The target is an S100 protein from sturgeon (Acipenser), a member of a family of small calcium-binding proteins. Its site is mostly helical, a hydrophobic surface bordered by charged residues and short loops, and the binder is a nanobody. Every structure and binding effect here comes from computation, not experiment.

Target sequence: MSQLEGAMATIVSVFYKYAGKEGNQQTLSNVELKDLIKNELSKYLGNPKDQGSVDAIMKKLDDNKDGQVDFNEYLVLIGAITMLSNAMKDQKKK

Starting nanobody: QVQLAESGGGLVQAGGSLRLSCAASGRTSDLDAMGWFRQAPGKERDFVAGIYIGGGNTYYADSVKGRFTITRDNYKNTLYLQMDSLKPEDTAVYYCKGVGLSLREARVDTVWGQGTLVTVSS

The two are predicted to dock like this:
Amino acid sequence: MSQLEGAMATIVSVFYKYAGKEGNQQTLSNVELKDLIKNELSKYLGNPKDQGSVDAIMKKLDDNKDGQVDFNEYLVLIGAITMLSNAMKDQKKK
Amino acid sequence: QVQLAESGGGLVQAGGSLRLSCAASGRTSDLDAMGWFRQAPGKERDFVAGIYIGGGNTYYADSVKGRFTITRDNYKNTLYLQMDSLKPEDTAVYYCKGVGLSLREARVDTVWGQGTLVTVSS
């Protein structure tokens, strides 16, 4: 297993760690997304004590407006954070 | 729209200190990270220090670790760079950079200030 394949498996595993902790749920609720951000992405996004900040992220990710973030929407968030990290280290490239 | 304005540059003797400021105005809530970069004459623009606004995590280029400190005042939307133990090789135009995420577009948006000159004489 390559380092990249291992990283991809971890991305998947983290989603399901927070989504439907009590069984077979396939999406993140507002509370579950807040917990994921607090525990896994706090370096970039902080500890979301302000409900407005979590609600704003949730609104931008939740295309079907059901108050849930599916795996595809979670990947958009992961990609965006990765791009933020890269932009802060690559001032000479576009 | 976000605008960045640097200040605090000037002439200082080696071993001295300066504090740079970068005032952010406009839609400052759109920013997710800020940083300082510098460009010496005839050189490319190089990273100096950065901060992620949400988490407050800071990080530095190896050449400035222990001498420079990046901080941000959330109430004033102002980024600072405290530069201590300055050396002639720190002479450069210092630029403030802001970066924001546009989640649905999977895009980052970059804004730069106009720069402030720091000259360190021996």
């Amino acid at each position: 297993m390559s380092q990249l394949e291992g990283a991809m498996a971890t991305i998947v595993s983290v989603f399901y760690k927070y989504a439907g902790k009590e069984g077979n749920q396939q999406t993140l609720s507002n509370v579950e997304l807040k917990d994921l951000i607090k525990n896994e992405l706090s370096k970039y996004l902080g500890n979301p004590k302000d409900q407005g900040s979590v609600d704003a992220i949730m609104k931008k990710l939740d295309d079907n407006k059901d108050g849930q973030v599916d795996f595809n929407e979670y990947l958009v968030l992961i990609g965006a954070i990765t791009m933020l990290s890269n932009a802060m280290k690559d001032q000479k490239k576009k | 729209q976000v605008q960045l304005a640097e200040s605090g540059g000037g002439l200082v003797q080696a071993g001295g200190s300066l504090r740079l400021s970068c005032a952010a105005s406009g839609r400052t809530s759109d920013l997710d990270a800020m940083g300082w970069f510098r460009q010496a004459p005839g050189k490319e623009r190089d990273f100096v220090a950065g901060i992620y606004i949400g988490g407050g995590n800071t990080y530095y280029a190896d050449s400035v670790k222990g001498r420079f400190t990046i901080t941000r005042d959330n109430y004033k939307n102002t980024l600072y760079l405290q530069m201590d133990s300055l050396k002639p090789e720190d002479t450069a135009v210092y630029y403030c950079k802001g970066v924001g995420l546009s989640l649905r577009e999977a895009r980052v948006d970059t804004v730069w200030g106009q720069g402030t000159l720091v000259t360190v004489s021996s």

Numbering runs sequentially along each chain, without an antibody scheme. Changes are always in the binder, and each mutant is compared with the baseline, the best design so far.

## Arginine at 101

Does L101R weaken the interaction with the target? No, the predicted interaction is essentially unaffected. In CDR3, Leu101 rests against the target's Ala80 and Leu84, whereas arginine finds no stable partner. The binder's Ser102 now reaches Leu84, and its Leu103 trades Lys60 for Ala80, which may compensate. The baseline stays.

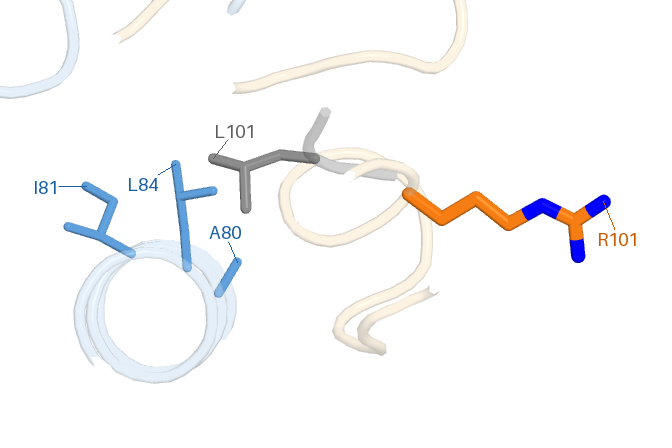
L101R near the target's Ala80, Ile81 and Leu84, with the old side chain gray, the new one orange and target residues blue. Here and below, any dashes link polar atoms that lie close in one sampled model; the text follows the consensus of the predictions, so the two can differ.

## Positions 33, 55 and 59

What consequence does A33K/G55N/Y59R have for binding? Predicted binding becomes much weaker, with no reliable pose. In the baseline, Ala33 of CDR1 touches the target's Met88, and Tyr59 of CDR2 hydrogen-bonds to that residue's backbone. Gly55 skims target residues Ser42 to Gly46. Crowding or added positive charge could be responsible, but the changes cannot be separated.

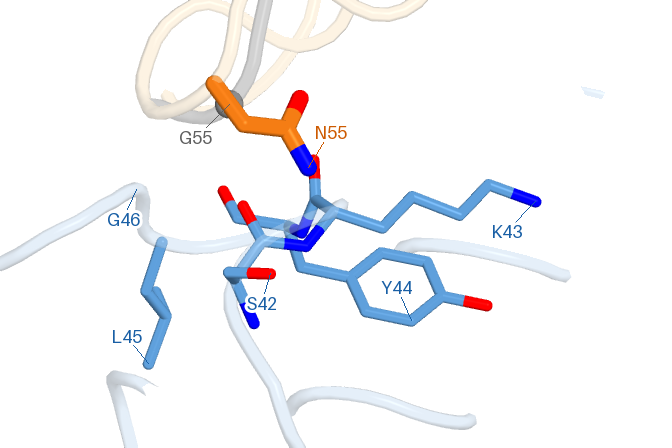
G55N, laid onto the baseline pose, beside target residues Ser42 to Gly46.

## Leucine at 54

G54L would impair recognition of the target: true? Not true; predicted recognition stays steady. Gly54 in CDR2 only grazes the target, while leucine makes a hydrophobic contact with its Leu45. The binder's Leu103 also gains Ala80, but its Tyr52 loses Lys43, so the effects may cancel. Glycine stays for now.

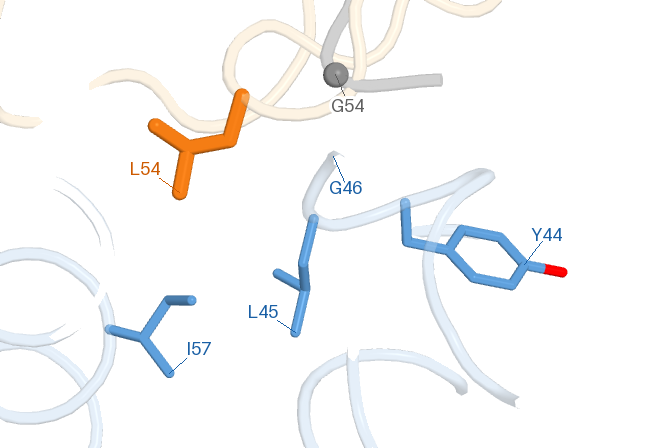
G54L with the target's Tyr44, Leu45, Gly46 and Ile57.

## Serine at 33

Does A33S weaken the interaction? Yes, the predicted interaction weakens, and the pose becomes uncertain. Alanine's methyl group lies against the target's Met88. Serine adds only a hydroxyl, but a polar group probably suits this greasy spot poorly.

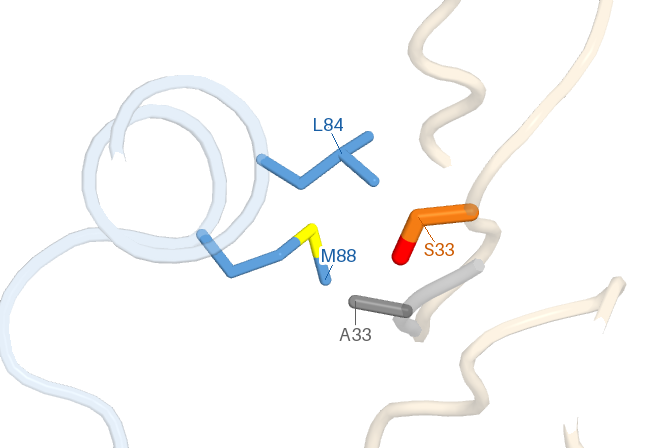
A33S near the target's Leu84 and Met88.

## Positions 54, 57 and 106

What does G54L/N57F/A106G do to binding? Predicted binding becomes stronger. Leu54 again meets the target's Leu45. Phe57 lies against the target's Lys43, as Asn57 did, and its ring may better suit the lysine's hydrocarbon stem. Position 106 in CDR3 only brushes the target's Met83, before and after.

Since G54L alone made little difference, the gain presumably needs at least one of the other changes. This mutant becomes the baseline, carrying all three forward.

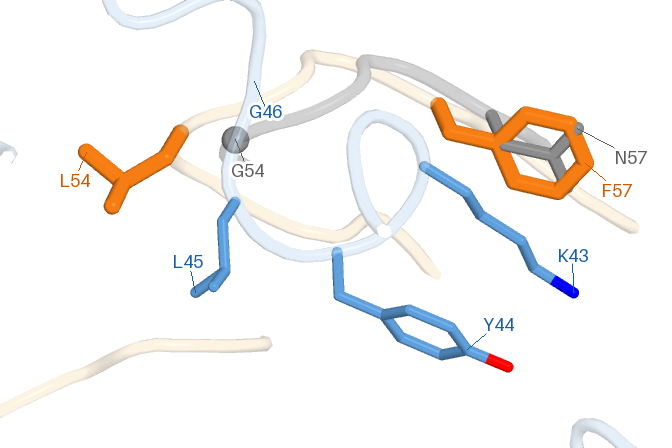
G54L and N57F with the target's Lys43, Tyr44, Leu45 and Gly46.

## Positions 52, 59 and 106

Is it true that Y52A/Y59M/G106F would impair recognition? True, predicted recognition is severely impaired, and no dependable pose emerges. In this baseline, Tyr52 of CDR2 touches the target's Lys43, Tyr44, Leu84 and Met88 and hydrogen-bonds to its Asp90. Alanine cannot span that surface, and methionine lacks the hydroxyl of Tyr59. Phe106 also adds bulk near the target's Met83, so no single cause is established.

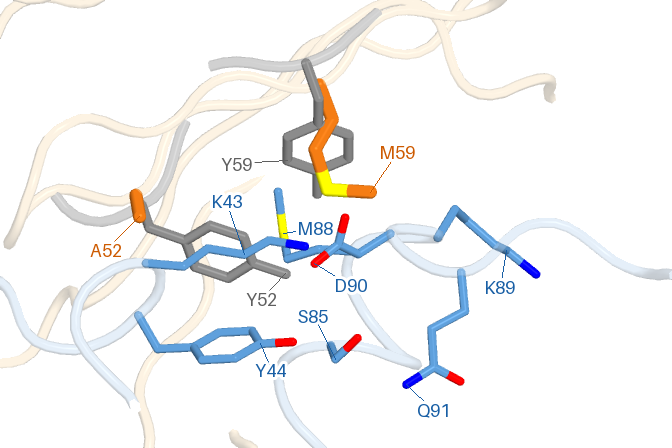
Y52A and Y59M, laid onto the baseline pose, near target residues including Lys43, Tyr44, Met88 and Asp90.

## Positions 55, 103 and 104

Does G55Q/L103M/R104D weaken the interaction? Yes, the predicted interaction weakens greatly, leaving no trustworthy pose. In CDR3, Leu103 sits against the target's Lys60 and Leu77, while Arg104 hydrogen-bonds to the Lys59 backbone and forms a salt bridge with Asp63. Aspartate would turn that attraction into repulsion, a plausible cause, though Gln55 and Met103 may contribute.

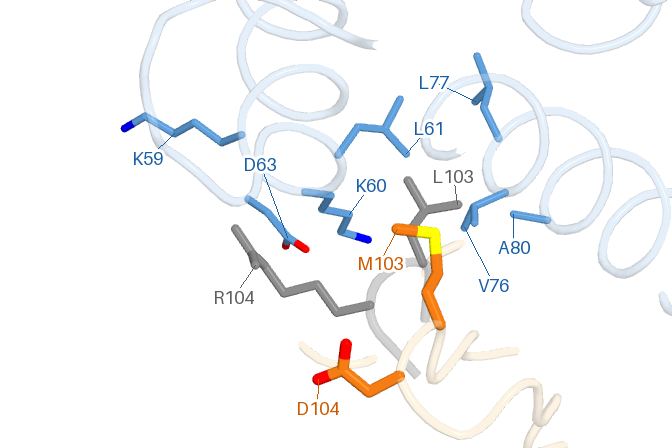
L103M and R104D near target residues including Lys59, Lys60, Asp63 and Leu77.

## Threonine at 52

What consequence does Y52T have? Predicted binding becomes far weaker, without a settled pose. This time the loss belongs to position 52 alone. Threonine keeps a hydroxyl but is probably too short to reach the target's Asp90 while covering Tyr44, Leu84 and Met88.

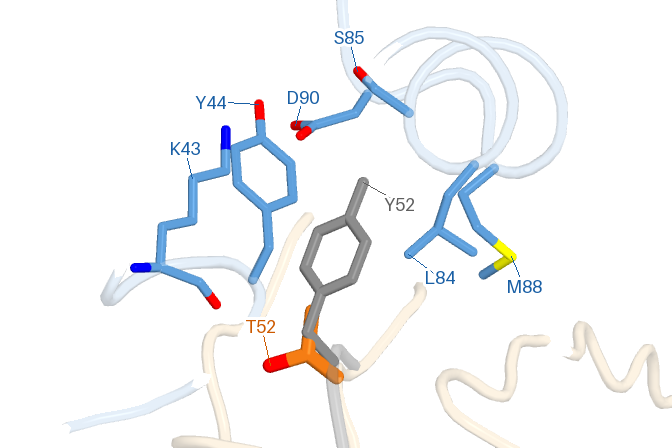
Y52T, laid onto the baseline pose, among the target's Lys43, Tyr44, Leu84, Ser85, Met88 and Asp90.

## Positions 33, 55 and 103

A33W/G55H/L103V would impair recognition: true? True, predicted recognition suffers badly, and the binder cannot be placed with confidence. Tryptophan and histidine put rings where tiny residues lay beside the target's Met88 and its Ser42 to Gly46 stretch. Valine shortens the side chain that reached the target's Leu77. Either crowding or lost packing could explain the result.

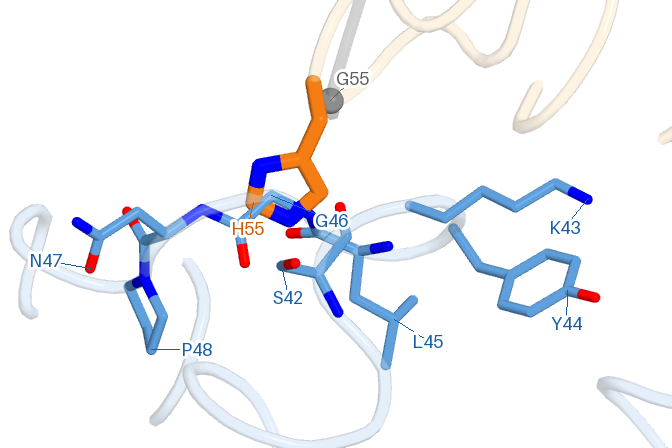
G55H, laid onto the baseline pose, beside target residues Ser42 to Pro48.

## Positions 35, 59 and 106

Does G35S/Y59K/G106L weaken the interaction? Yes, it weakens in the prediction, despite new contacts. The binder's Ser35 hydrogen-bonds to the target's Met88 backbone, which glycine only grazed, and Leu106 settles against Met83.

Lys59 of the binder exchanges tyrosine's bond to Met88 for one to Ser85, but sits near the target's like-charged Lys89. The binder's Tyr52 also loses Lys43 and its bond to Asp90. These costs seem to outweigh the gains.

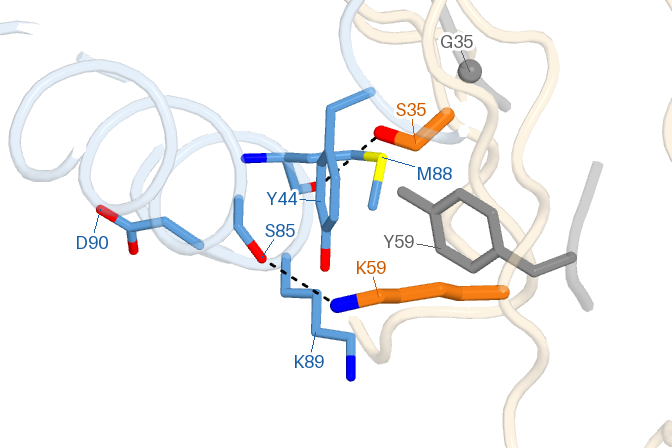
Y59K and G35S with the target's Tyr44, Ser85, Met88, Lys89 and Asp90.

## Positions 52, 57 and 108

How does Y52R/F57N/V108A affect binding? Predicted binding becomes much weaker, with no credible pose. The binder gives up the Tyr52 ring and the Phe57 ring beside the target's Lys43, and it trims Val108, which covered the target's Met83 and Leu84. Losing tyrosine may be enough, judging from Y52T, but arginine is not tested alone.

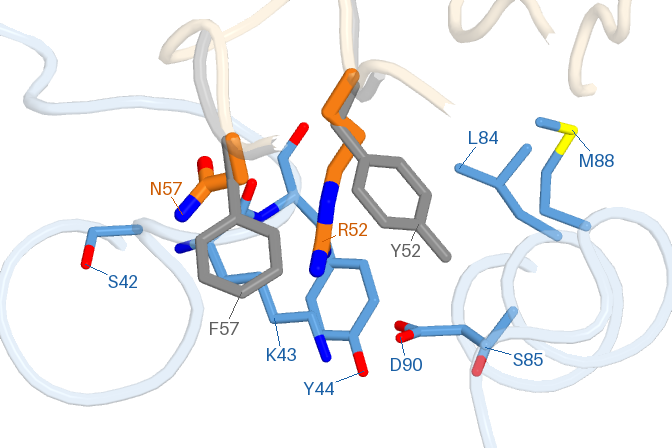
Y52R and F57N, laid onto the baseline pose, near target residues including Lys43, Tyr44, Leu84 and Asp90.

## Positions 33, 55 and 57

Would A33V/G55S/F57N impair recognition? Yes, predicted recognition is impaired. Val33 touches the target's Leu84 as well as Met88, and Ser55 and Asn57 both hydrogen-bond to its Lys43 backbone. However, the Phe57 ring is gone, and the binder's Tyr52 loses Lys43 and Met88. The new bonds apparently do not repay that packing, perhaps because polar groups must first shed water.

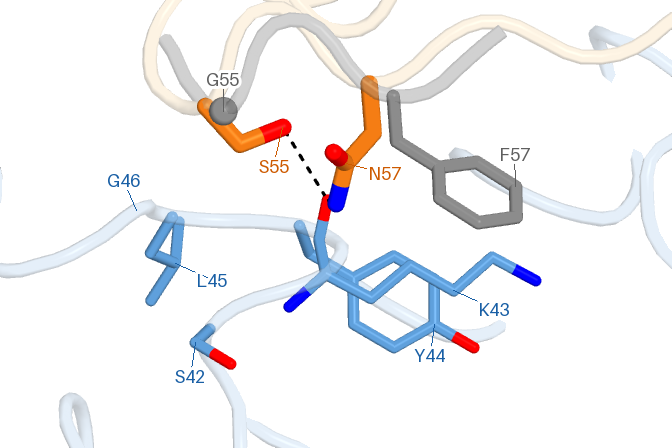
G55S and F57N beside target residues Ser42 to Gly46.

## Histidine at 52

Does Y52H weaken the interaction? Yes, the predicted interaction weakens sharply, and the pose is unreliable. Histidine is aromatic and can hydrogen-bond, but it is smaller and more polar than tyrosine. It probably cannot both cover the target's Leu84 and Met88 and reach Asp90.

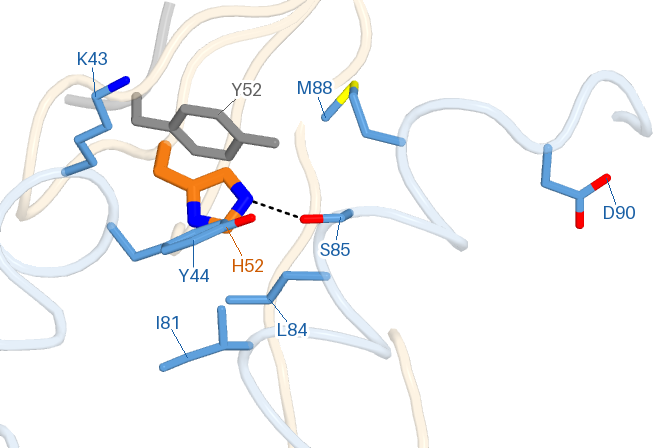
Y52H among target residues including Tyr44, Leu84, Met88 and Asp90.

## Positions 52, 54 and 106

What follows for binding from Y52R/L54V/G106L? Predicted binding becomes far weaker, again without a convincing pose. Valine has less reach toward the target's Leu45, and leucine adds bulk near its Met83. The likeliest cause is the loss of Tyr52: arginine is long but lacks its broad hydrophobic ring.

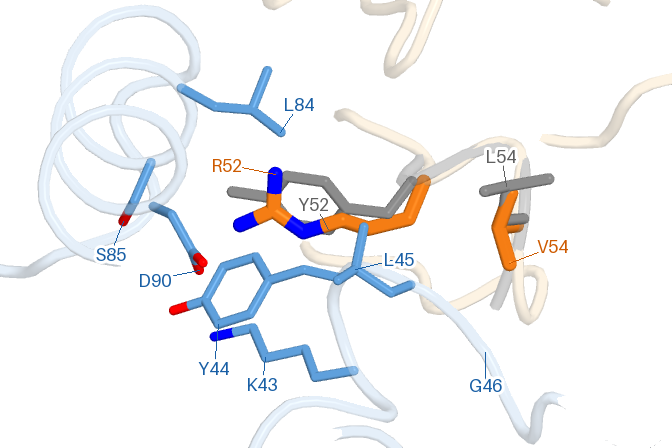
Y52R and L54V, laid onto the baseline pose, near target residues including Tyr44, Leu45, Leu84 and Asp90.

## Glutamate at 32

D32E would impair recognition: true? Not true; predicted recognition holds steady. In CDR1, both acids touch the target's Leu84. The extra methylene keeps the charge and finds no new partner, and the baseline retains Asp32.

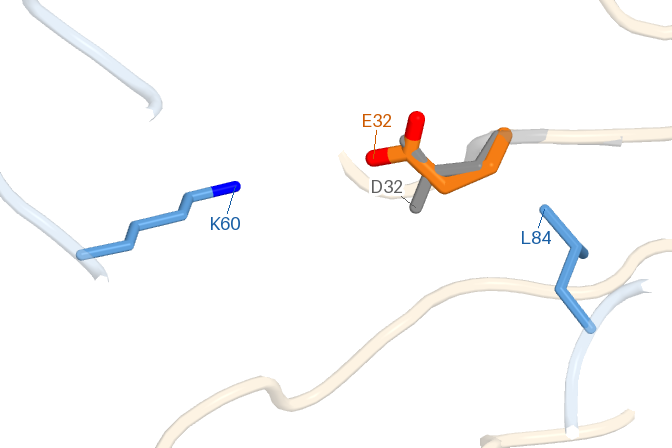
D32E with the target's Lys60 and Leu84.

## Methionine at 101

Does L101M weaken the interaction? No, the predicted interaction tightens. Methionine keeps leucine's contacts with the target's Ala80 and Leu84 and adds Ile81. Elsewhere, the binder's Ala33 gains Leu84 and its Leu103 gains Leu61, while Tyr52 loses Met88. A flexible nonpolar chain seems to fit this patch better than branched leucine or charged arginine. The change is kept.

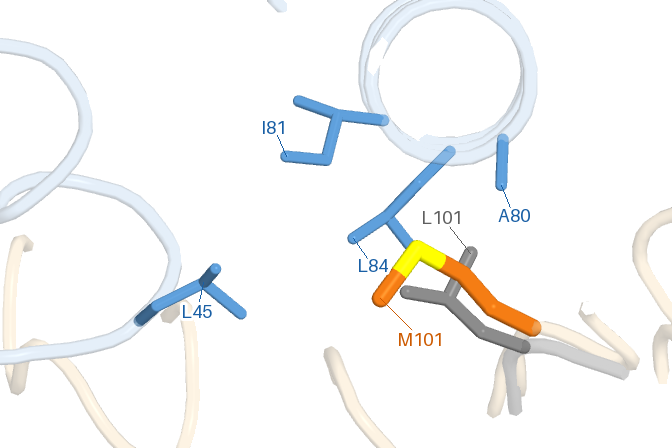
L101M with the target's Leu45, Ala80, Ile81 and Leu84.

## What the target wants

The best design overall is G54L/N57F/L101M/A106G. It is predicted to bind far better than the starting nanobody, with a confidently modelled interface.

Final sequence: QVQLAESGGGLVQAGGSLRLSCAASGRTSDLDAMGWFRQAPGKERDFVAGIYILGGFTYYADSVKGRFTITRDNYKNTLYLQMDSLKPEDTAVYYCKGVGMSLREGRVDTVWGQGTLVTVSS

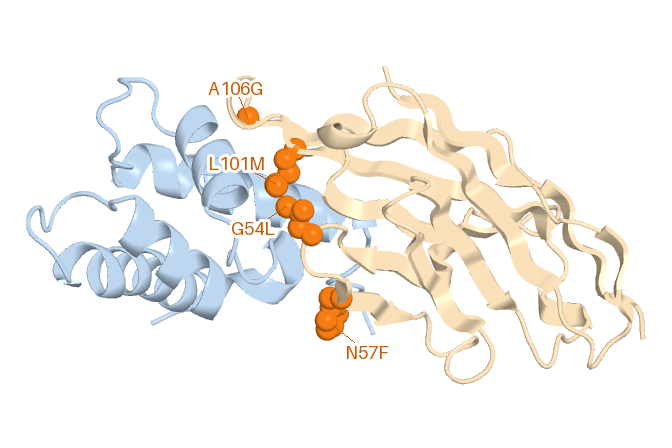
The final complex, with the target pale blue, the binder pale orange and side chains that differ from the start as orange spheres.

The predictions favor nonpolar cover for the target's helical surface from Leu77 to Met88, supplied by the binder's Ala33, Val99, Met101, Leu103 and Val108. In CDR2 they favor tyrosine at 52, since every mutant replacing it fares far worse. Leu54 and Phe57, facing the target's Leu45 and Lys43, are favored as a set with Gly106.

Polar contacts hold the edges: the binder's Tyr52 bonds to Asp90, Tyr59 and Lys97 to the Met88 and Ala87 backbones, and Arg104 to Asp63 and the Lys59 backbone. Position 32 accepts either acid.

The predictions argue against serine at 33 and against swapping out Tyr52. Less certainly, because these changes come only in combinations, they disfavor bulk at 33, 55 or 106, positive charge at 59 and negative charge at 104.